Biochemist: The target is a DUF6968 domain-containing protein from Caulobacter: MQDDEMPVEFPDFNDEDGPPLKAGVACERTYQVVIGGAPQPLYCQWLVPEPWGSSWLCRATITMANGQIRNLKTGGVDSAQALILALQRVAADLLDGDIPAYWFDEDDDLGLPYMDLVAEDVAARKARFEAK

The starting design is a 64-residue minibinder: SLLERAERVLERAGEELVEARRAYRNAEDEGDREEARRRRRDALDHYDDVGIEYAAIKKGEEDQ

In silico complex, binder last:
């Protein structure tokens, strides 16, 4: 009996997509914040985690349109945990209530993992988004 | 133990962060809101520092 093997054509994986991230940057994303009635960009960068003593440190920056920079850092037992915690840490900052950031639409999901410590803020934001 | 103490310090820092965020949401005027904003920033900075120390302590225990 002849086996009916499904032919699987792997796509040609190549590097023709957009430019690579700058050296030392693990990932990045631009959010929006409304200032003076107009959306302004808010740039987030997470750096490649680095050894820190016996553990790991992940640095991140939030850069506002006015050039103000907020520097953040988180520690983890390995590089993956440090990065995950840094993603969560920036999410906590973006949820802060003065001028909350958004990705595509006001009060939308930021597309980041969230700390349990901000669960009330996340729930309230989701309710506002769904009520629209 | 050292790890247990570090866990309690981290937990207390997290509780303060939650309370500071609630104070910001519940602020009744700009003076209260500005004070809550400072409290929230301080709580976040403290949580970051404690979190880094906690990771080092936890890693040290795993290596024992």
């Amino acid at each position: 009996m002849q086996d009916d093997e499904m032919p699987v054509e792997f796509p040609d994986f190549n590097d023709e997509d957009g430019p690579p991230l700058k050296a030392g940057v693990a990932c990045e994303r631009t959010y929006q914040v409304v200032i003076g009635g107009a959306p302004q960009p808010l740039y987030c960068q997470w750096l490649v985690p680095e050894p820190w003593g016996s553990s790991w440190l992940c640095r991140a920056t939030i850069t506002m349109a006015n050039g103000q920079i907020r520097n953040l850092k988180t520690g983890g037992v390995d590089s993956a945990q440090a990065l995950i915690l840094a993603l969560q840490r920036v999410a906590a900052d973006l949820l802060d209530g003065d001028i909350p950031a958004y990705w595509f639409d006001e009060d939308d999901d930021l597309g980041l993992p969230y700390m349990d410590l901000v669960a009330e803020d996340v729930a309230a934001r989701k309710a506002r988004f769904e009520a629209k | 133990s050292l790890l247990e103490r570090a866990e309690r310090v981290l937990e207390r820092a997290g509780e303060e962060l939650v309370e500071a965020r609630r104070a910001y949401r519940n602020a009744e005027d700009e003076g209260d809101r500005e004070e809550a904003r400072r409290r929230r920033r301080d709580a976040l900075d403290h949580y970051d520092d404690v979190g880094i120390e906690y990771a080092a302590i936890k890693k040290g225990e795993e290596d024992q």

How does it sit?

Structural biologist: Every structure and binding effect here is a model prediction, not an experimental finding. The binder presents two helices. On the first, Arg21, Arg22 and Arg25 face the target's acidic Asp96, Glu120 and Asp121. The second runs from target Asp98, past target Arg89, to the target's strands. Binder Val18 and Tyr47 meet target Leu117.

Biochemist: How does Y24H+K58V affect the favourability of binding?

Structural biologist: Binder Tyr24 hydrogen-bonds to target Asp98, and Lys58 rests on target Val77. Predicted favourability falls sharply. No reliable docking emerges to explain why, and the starting design stays.

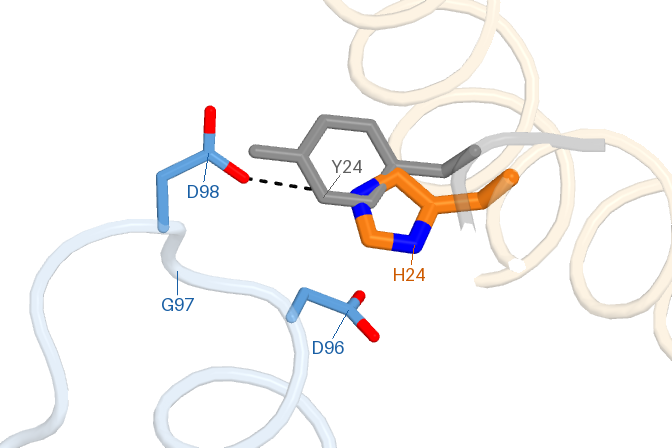
Y24H near target Asp96, Gly97 and Asp98, with the old side chain gray, the new one orange and target residues blue. Each close-up shows one of several predicted models, with close polar atoms joined by dashes; a bond that most other predictions lack is treated as absent in the text.

Biochemist: Could Y24H+R40N+K58V boost binding?

Structural biologist: This also replaces Arg40, on helix 2, which salt-bridges target Asp96. Yes, predicted binding rises greatly, making this the best design so far. His24 hydrogen-bonds to target Asp96 and Asp98, Asn40 to target Asp96, and Val58 keeps the contact with target Val77. Only R40N separates this from the previous mutant, so it makes the difference in this background. Perhaps the shorter side chain gives His24 room.

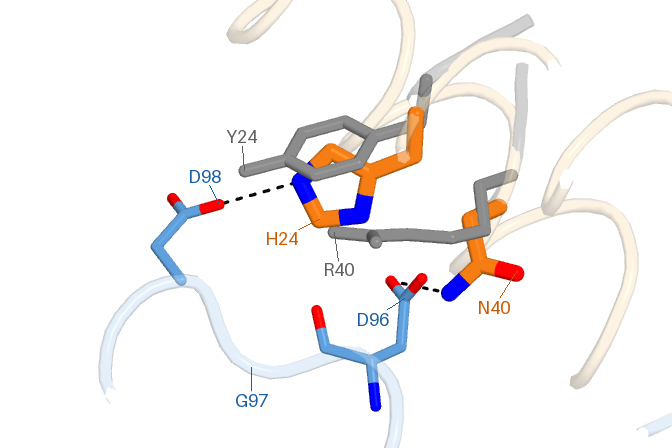
Y24H and R40N beside target Asp96, Gly97 and Asp98.

Biochemist: With those three carried forward, is the effect of R21H+R22N+R41Y on affinity positive, negative or null?

Structural biologist: Arg21 bonds to target Asp121 and the backbone of target Ala92, Arg22 pairs with target Glu120, and Arg41 lies against target Arg70. Strongly negative, in the prediction, with no dependable placement. Removing positive charges from beside an acidic surface probably hurts.

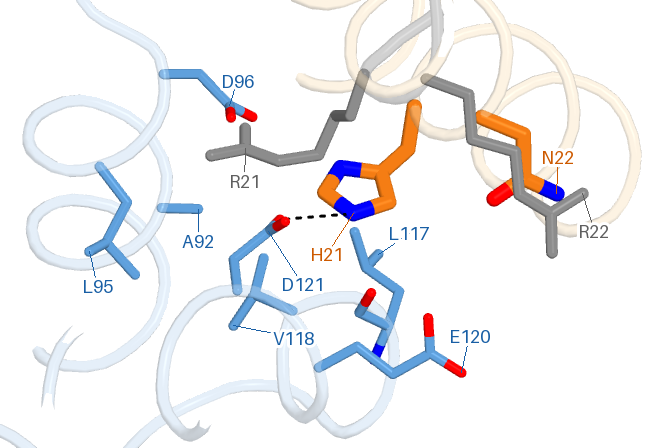
R21H and R22N near target Ala92, Glu120 and Asp121.

Biochemist: Say the binder takes G14L+R33Q+L44M. Gain, loss or no real change?

Structural biologist: Gly14 grazes target Leu117, Arg33 brushes target Asp98, and Leu44 leans on target Arg89. A large predicted loss. Met44 reaches target Ala92 and Asp93 too, but Leu14 adds little, Gln33 has no stable partner, and binder Val18 and Arg21 lose packing. Helix 1 may sit less snugly.

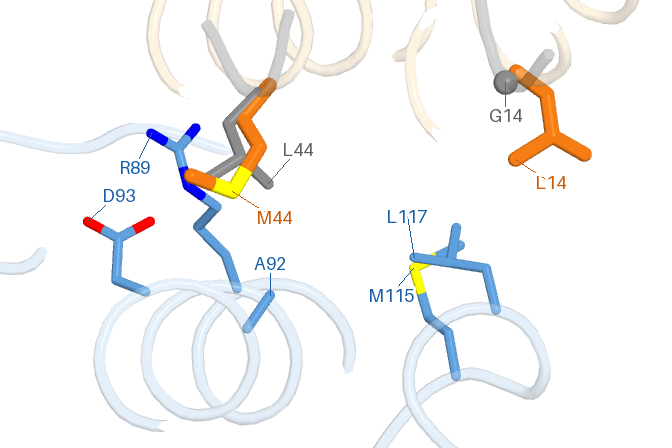
L44M and G14L with target Arg89, Ala92, Asp93 and Leu117.

Biochemist: What does H24Y+L44A do to the favourability of binding?

Structural biologist: His24 bonds to target Asp96 and Asp98, while Leu44 covers target Arg89. It drops steeply in the model, leaving no trustworthy pose. Tyrosine may not reproduce histidine's hydrogen bonds, and alanine offers less packing surface.

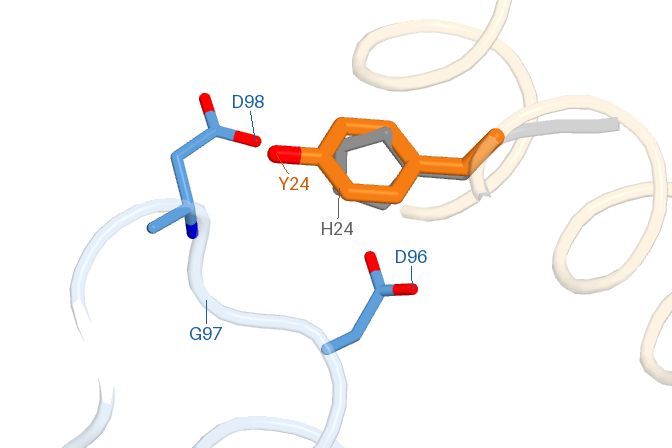
H24Y overlaid on the earlier design's pose, near target Asp96 and Asp98.

Biochemist: Could R25Y+R37V+I52V strengthen binding?

Structural biologist: Arg25 pairs with target Glu120 and Asp121, and Arg37 with target Asp98. Ile52 lies across target Leu57 and Lys73 to Gly75. No, it likely weakens binding greatly. The docking is uncertain, but lost salt bridges and reduced strand coverage could both contribute.

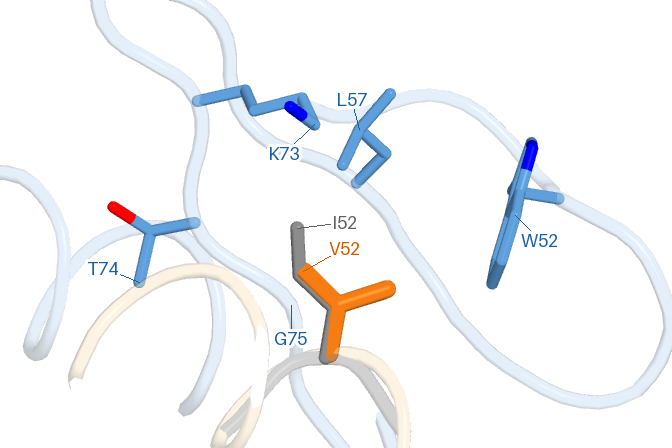
I52V against target Trp52, Leu57, Lys73 and Thr74.

Biochemist: Is R25E+D48E+A55E positive, negative or null for affinity?

Structural biologist: Arg25 has those acidic partners, Asp48 salt-bridges target Arg89, and Ala55 sits on target Gly76. The computed effect is strongly negative, without a settled pose. Glu25 would probably be repelled, and Glu55 may crowd the strand.

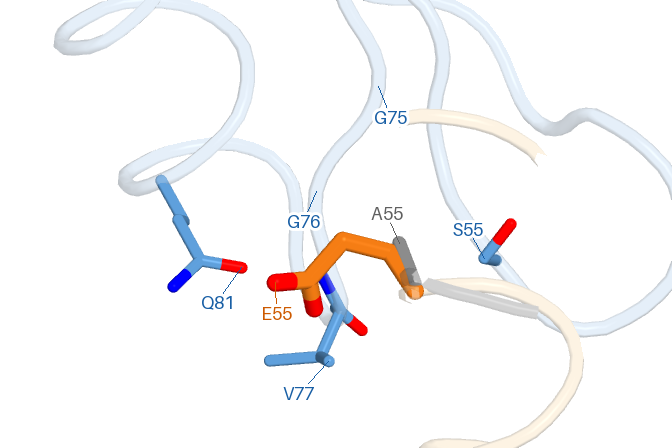
A55E overlaid on the earlier design's pose, by target Gly75, Gly76 and Val77.

Biochemist: Suppose Y47P+I52P goes in. Gain, loss or neither?

Structural biologist: Tyr47 contacts target Met115 and Leu117, and Ile52 covers the target's strands. A heavy predicted loss, with no convincing complex. Proline lacks the backbone hydrogen that helices bond through, so these substitutions probably distort helix 2.

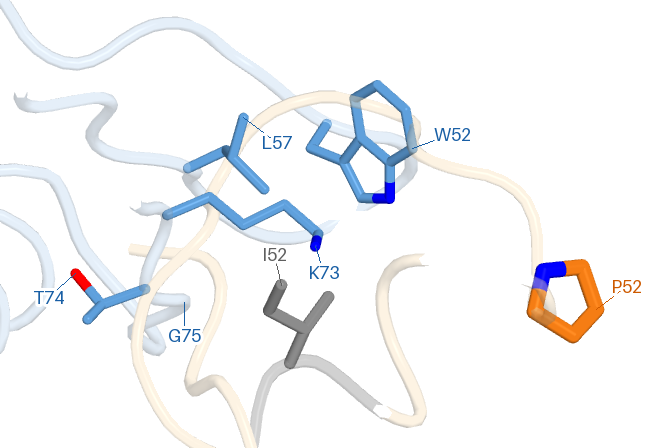
I52P overlaid on the earlier design's pose, near target Leu57, Lys73 and Thr74.

Biochemist: How does binding respond to H24Y+D48E?

Structural biologist: His24 links target Asp96 and Asp98, and Asp48 holds target Arg89. Modelled binding becomes much less favourable, and the arrangement is unresolved. Both substitutions essentially preserve charge, suggesting that shape or reach matters at one or both positions.

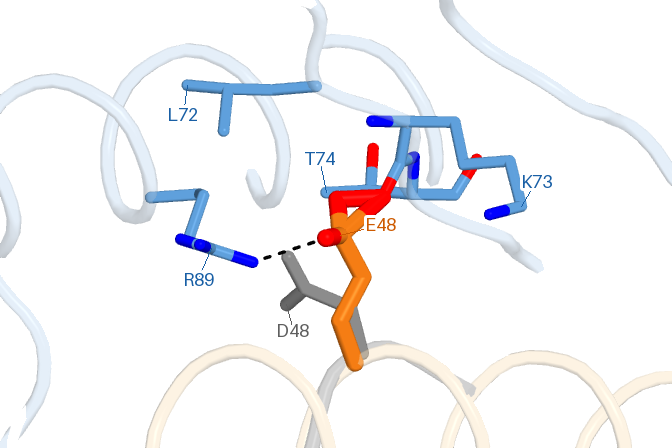
D48E near target Lys73, Thr74 and Arg89.

Biochemist: Might R21K+L44A improve binding?

Structural biologist: Arg21 nestles among target Ala92, Asp96, Val118 and Asp121, and Leu44 meets target Arg89. No, expect much weaker binding, with no clear placement. Lysine keeps the charge but lacks arginine's broad hydrogen-bonding head, although shortening Leu44 could equally be responsible.

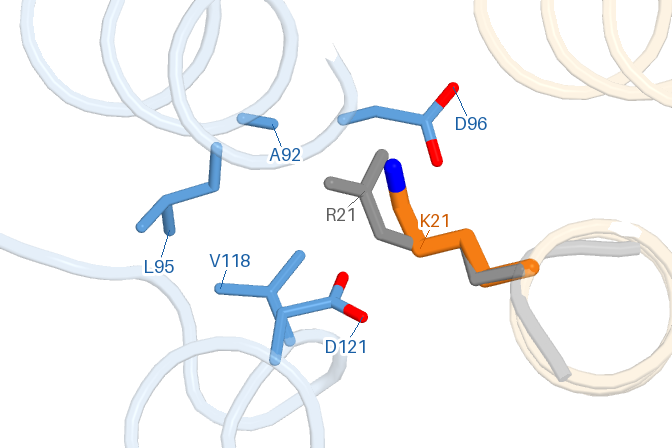
R21K overlaid on the earlier design's pose, among target Ala92, Asp96, Val118 and Asp121.

Biochemist: Which way does N40Y+D48I move affinity, if at all?

Structural biologist: Asn40 hydrogen-bonds to target Asp96, and Asp48 pairs with target Arg89. The predicted effect is very negative. With no reliable pose, I can only infer that tyrosine may crowd the site, while isoleucine cannot form the salt bridge.

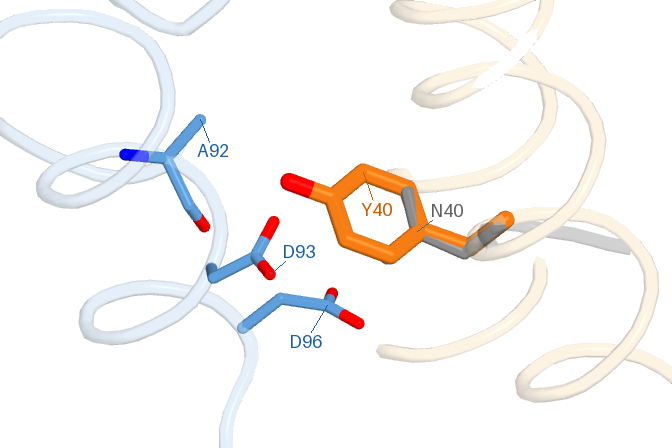
N40Y overlaid on the earlier design's pose, beside target Ala92, Asp93 and Asp96.

Biochemist: Say the binder carries V18F+R21Y+L44I. Gain, loss or no change?

Structural biologist: Val18 touches target Leu117, Arg21 spans target Ala92 and Asp121, and Leu44 abuts target Arg89. A large computed loss, and the binder finds no definite position. The aromatic rings may be too bulky, and tyrosine gives up arginine's charge.

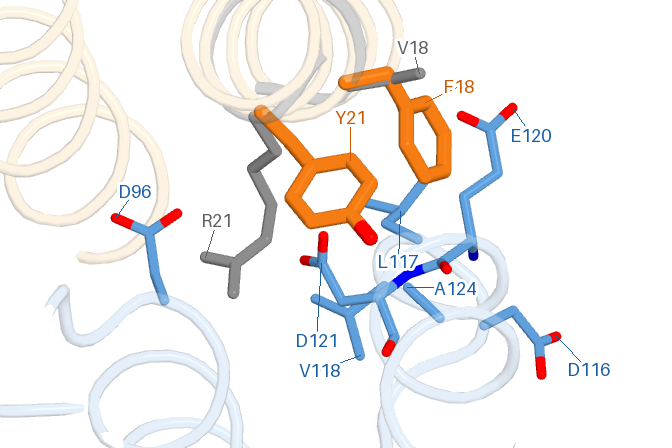
R21Y and V18F overlaid on the earlier design's pose, near target Asp96, Leu117 and Asp121.

Biochemist: How is favourability affected by V18L+A55L?

Structural biologist: Val18 rests against target Leu117, and Ala55 against target Gly76. It is predicted to fall a long way. Leu55 adds target Gly75, but Leu18 only skims target Leu117, and binder Val58 leaves target Val77. The larger side chains may disturb a close fit.

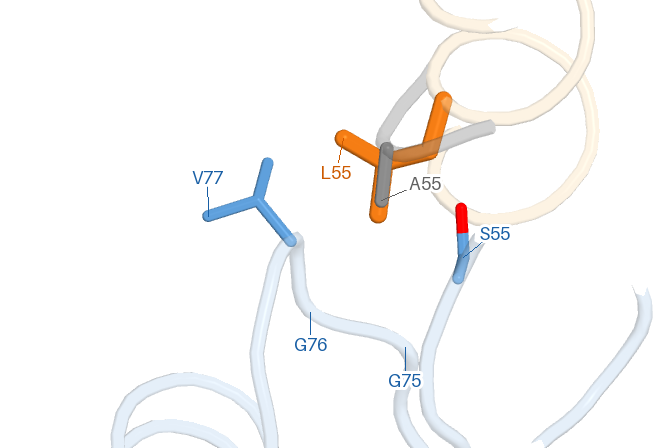
A55L beside target Gly75, Gly76 and Val77.

Biochemist: Could R25S+D48N+K59N tighten binding?

Structural biologist: Arg25 salt-bridges target Glu120 and Asp121, Asp48 pairs with target Arg89, and Lys59 touches target Ser54. No, predicted binding is weaker. Ser25 has no lasting contact, while Asn48 bonds to the backbone of target Lys73, and Asn59 to that of target Ser54 and Val77. These hydrogen bonds apparently don't repay the lost salt bridges.

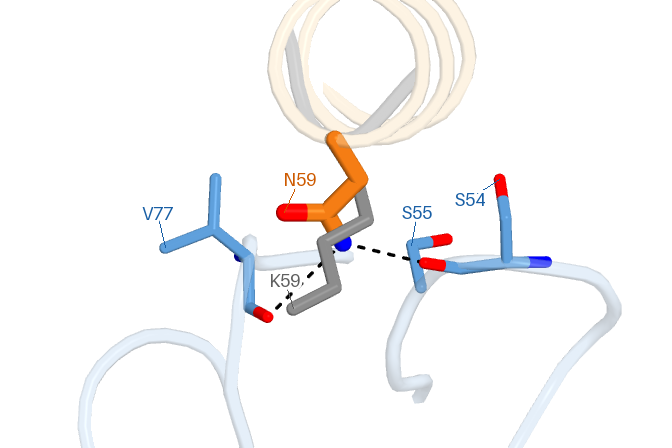
K59N with target Ser54, Ser55 and Val77.

Biochemist: Is the effect of H24K+L44K positive, negative or null?

Structural biologist: His24 engages target Asp96 and Asp98, and Leu44 lies along target Arg89. Strongly negative for modelled affinity. Both lysines form salt bridges with target aspartates, yet Lys44 approaches target Arg70, and binder Arg21 and Arg22 lose packing. Repulsion and a looser helix 1 may outweigh the new pairs.

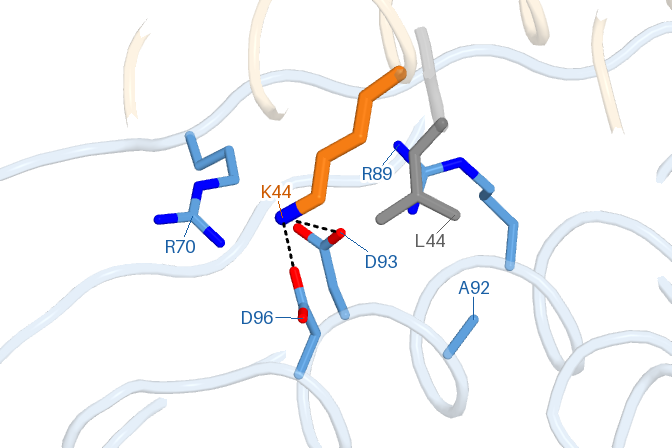
L44K among target Arg70, Arg89, Asp93 and Asp96.

Biochemist: With R21K+R33N+A55P, is there a gain, a loss or little change?

Structural biologist: Arg21 bonds to target Ala92 and Asp121, Arg33 just reaches target Asp98, and Ala55 meets target Gly76. A large loss is expected, with the docking undetermined. Proline may bend helix 2, and lysine may not replace arginine's bonds.

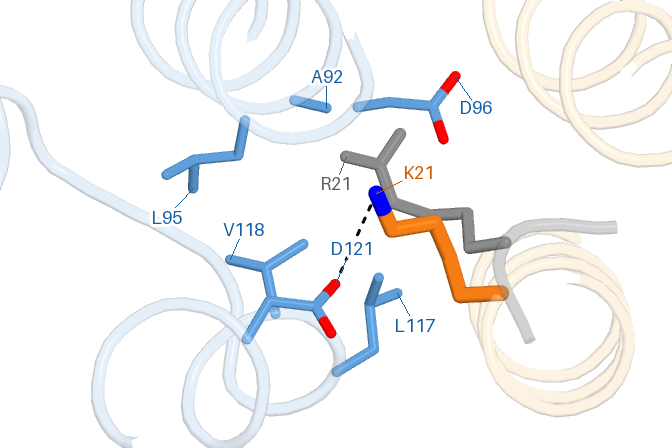
R21K near target Ala92, Asp96, Val118 and Asp121.

Biochemist: What happens to favourability with R22K+D45Y+D48Q?

Structural biologist: Arg22 pairs with target Glu120, and both Asp45 and Asp48 with target Arg89. It goes far down in the prediction, and no credible pose appears. Removing both acidic partners of that target arginine is a plausible cause.

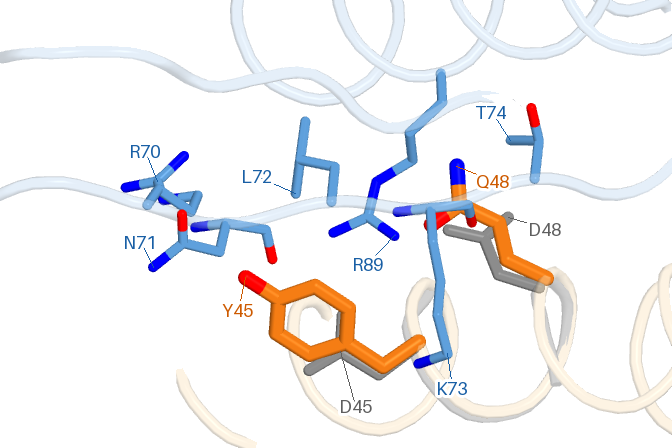
D48Q and D45Y overlaid on the earlier design's pose, near target Arg70, Lys73 and Arg89.

Biochemist: Could A27V+R39N boost binding?

Structural biologist: Neither Ala27, in the binder's loop, nor Arg39, on helix 2, consistently touches the target. Yes, predicted binding improves, and this becomes the best design so far. The new residues also stay off the target, but binder Arg33 and Arg41 gain salt bridges to target Asp98 and Asp96, respectively. The effect seems indirect, and the contacts don't reveal which substitution causes it.

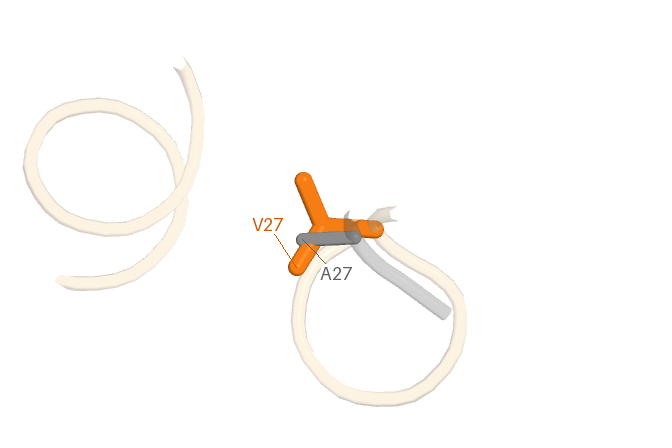
A27V, with no target residue close enough to be drawn.

Biochemist: Say R22E+L44F is added to that design. Gain, loss or no real change?

Structural biologist: Arg22 salt-bridges target Glu120, and Leu44 now touches target Arg89 and Ala92. A large predicted loss. Phe44 extends to target Met115, but Glu22 loses its hold, Val18 leaves target Leu117, and Arg21 shifts from target Ala92 to a salt bridge with target Asp96. Charge repulsion, extra bulk or both may displace helix 1.

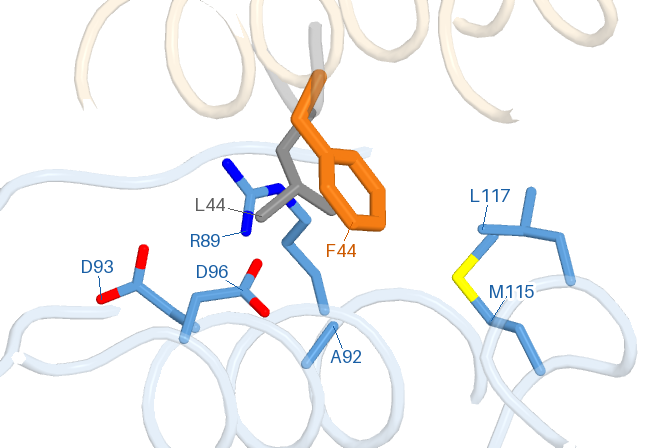
L44F with target Arg89, Ala92 and Met115.

Biochemist: Which design is best overall?

Structural biologist: The one carrying Y24H+A27V+R39N+R40N+K58V, which has a confidently modelled interface and is predicted to bind far better than the start: SLLERAERVLERAGEELVEARRAHRNVEDEGDREEARRNNRDALDHYDDVGIEYAAIVKGEEDQ

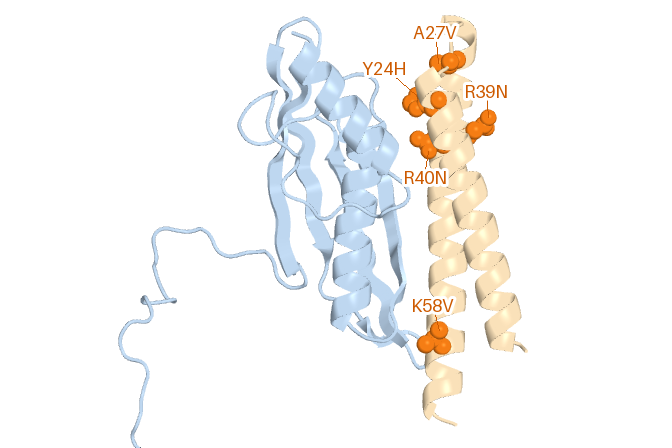
The final complex, with the target pale blue, the binder pale orange and side chains that differ from the start as orange spheres.

Biochemist: So what does this target want from a binder?

Structural biologist: The predictions favor arginines at binder positions 21, 22 and 25, facing target Glu120 and Asp121. Around target Asp96 and Asp98, they favor the compact hydrogen bonders His24 and Asn40, flanked by binder Arg33, Arg37 and Arg41. Binder Asp45 and Asp48 complement target Arg89, and binder Asp49 pairs with target Lys73.

Packing comes from binder Leu17, Val18 and Tyr47 around target Leu117, binder Leu44 on target Arg89 and Ala92, and binder Ile52, Ala55 and Val58 along the target's strands and adjoining loop.

The predictions disfavor helical prolines, lost or reversed charges at the main salt bridges, extra bulk at binder positions 18 and 55, and replacing Leu44. Those substitutions came in groups, so individual blame is tentative. Nor is a salt bridge always preferred: at binder position 40, alongside His24 and Val58, the predictions favor a small neutral amide over arginine.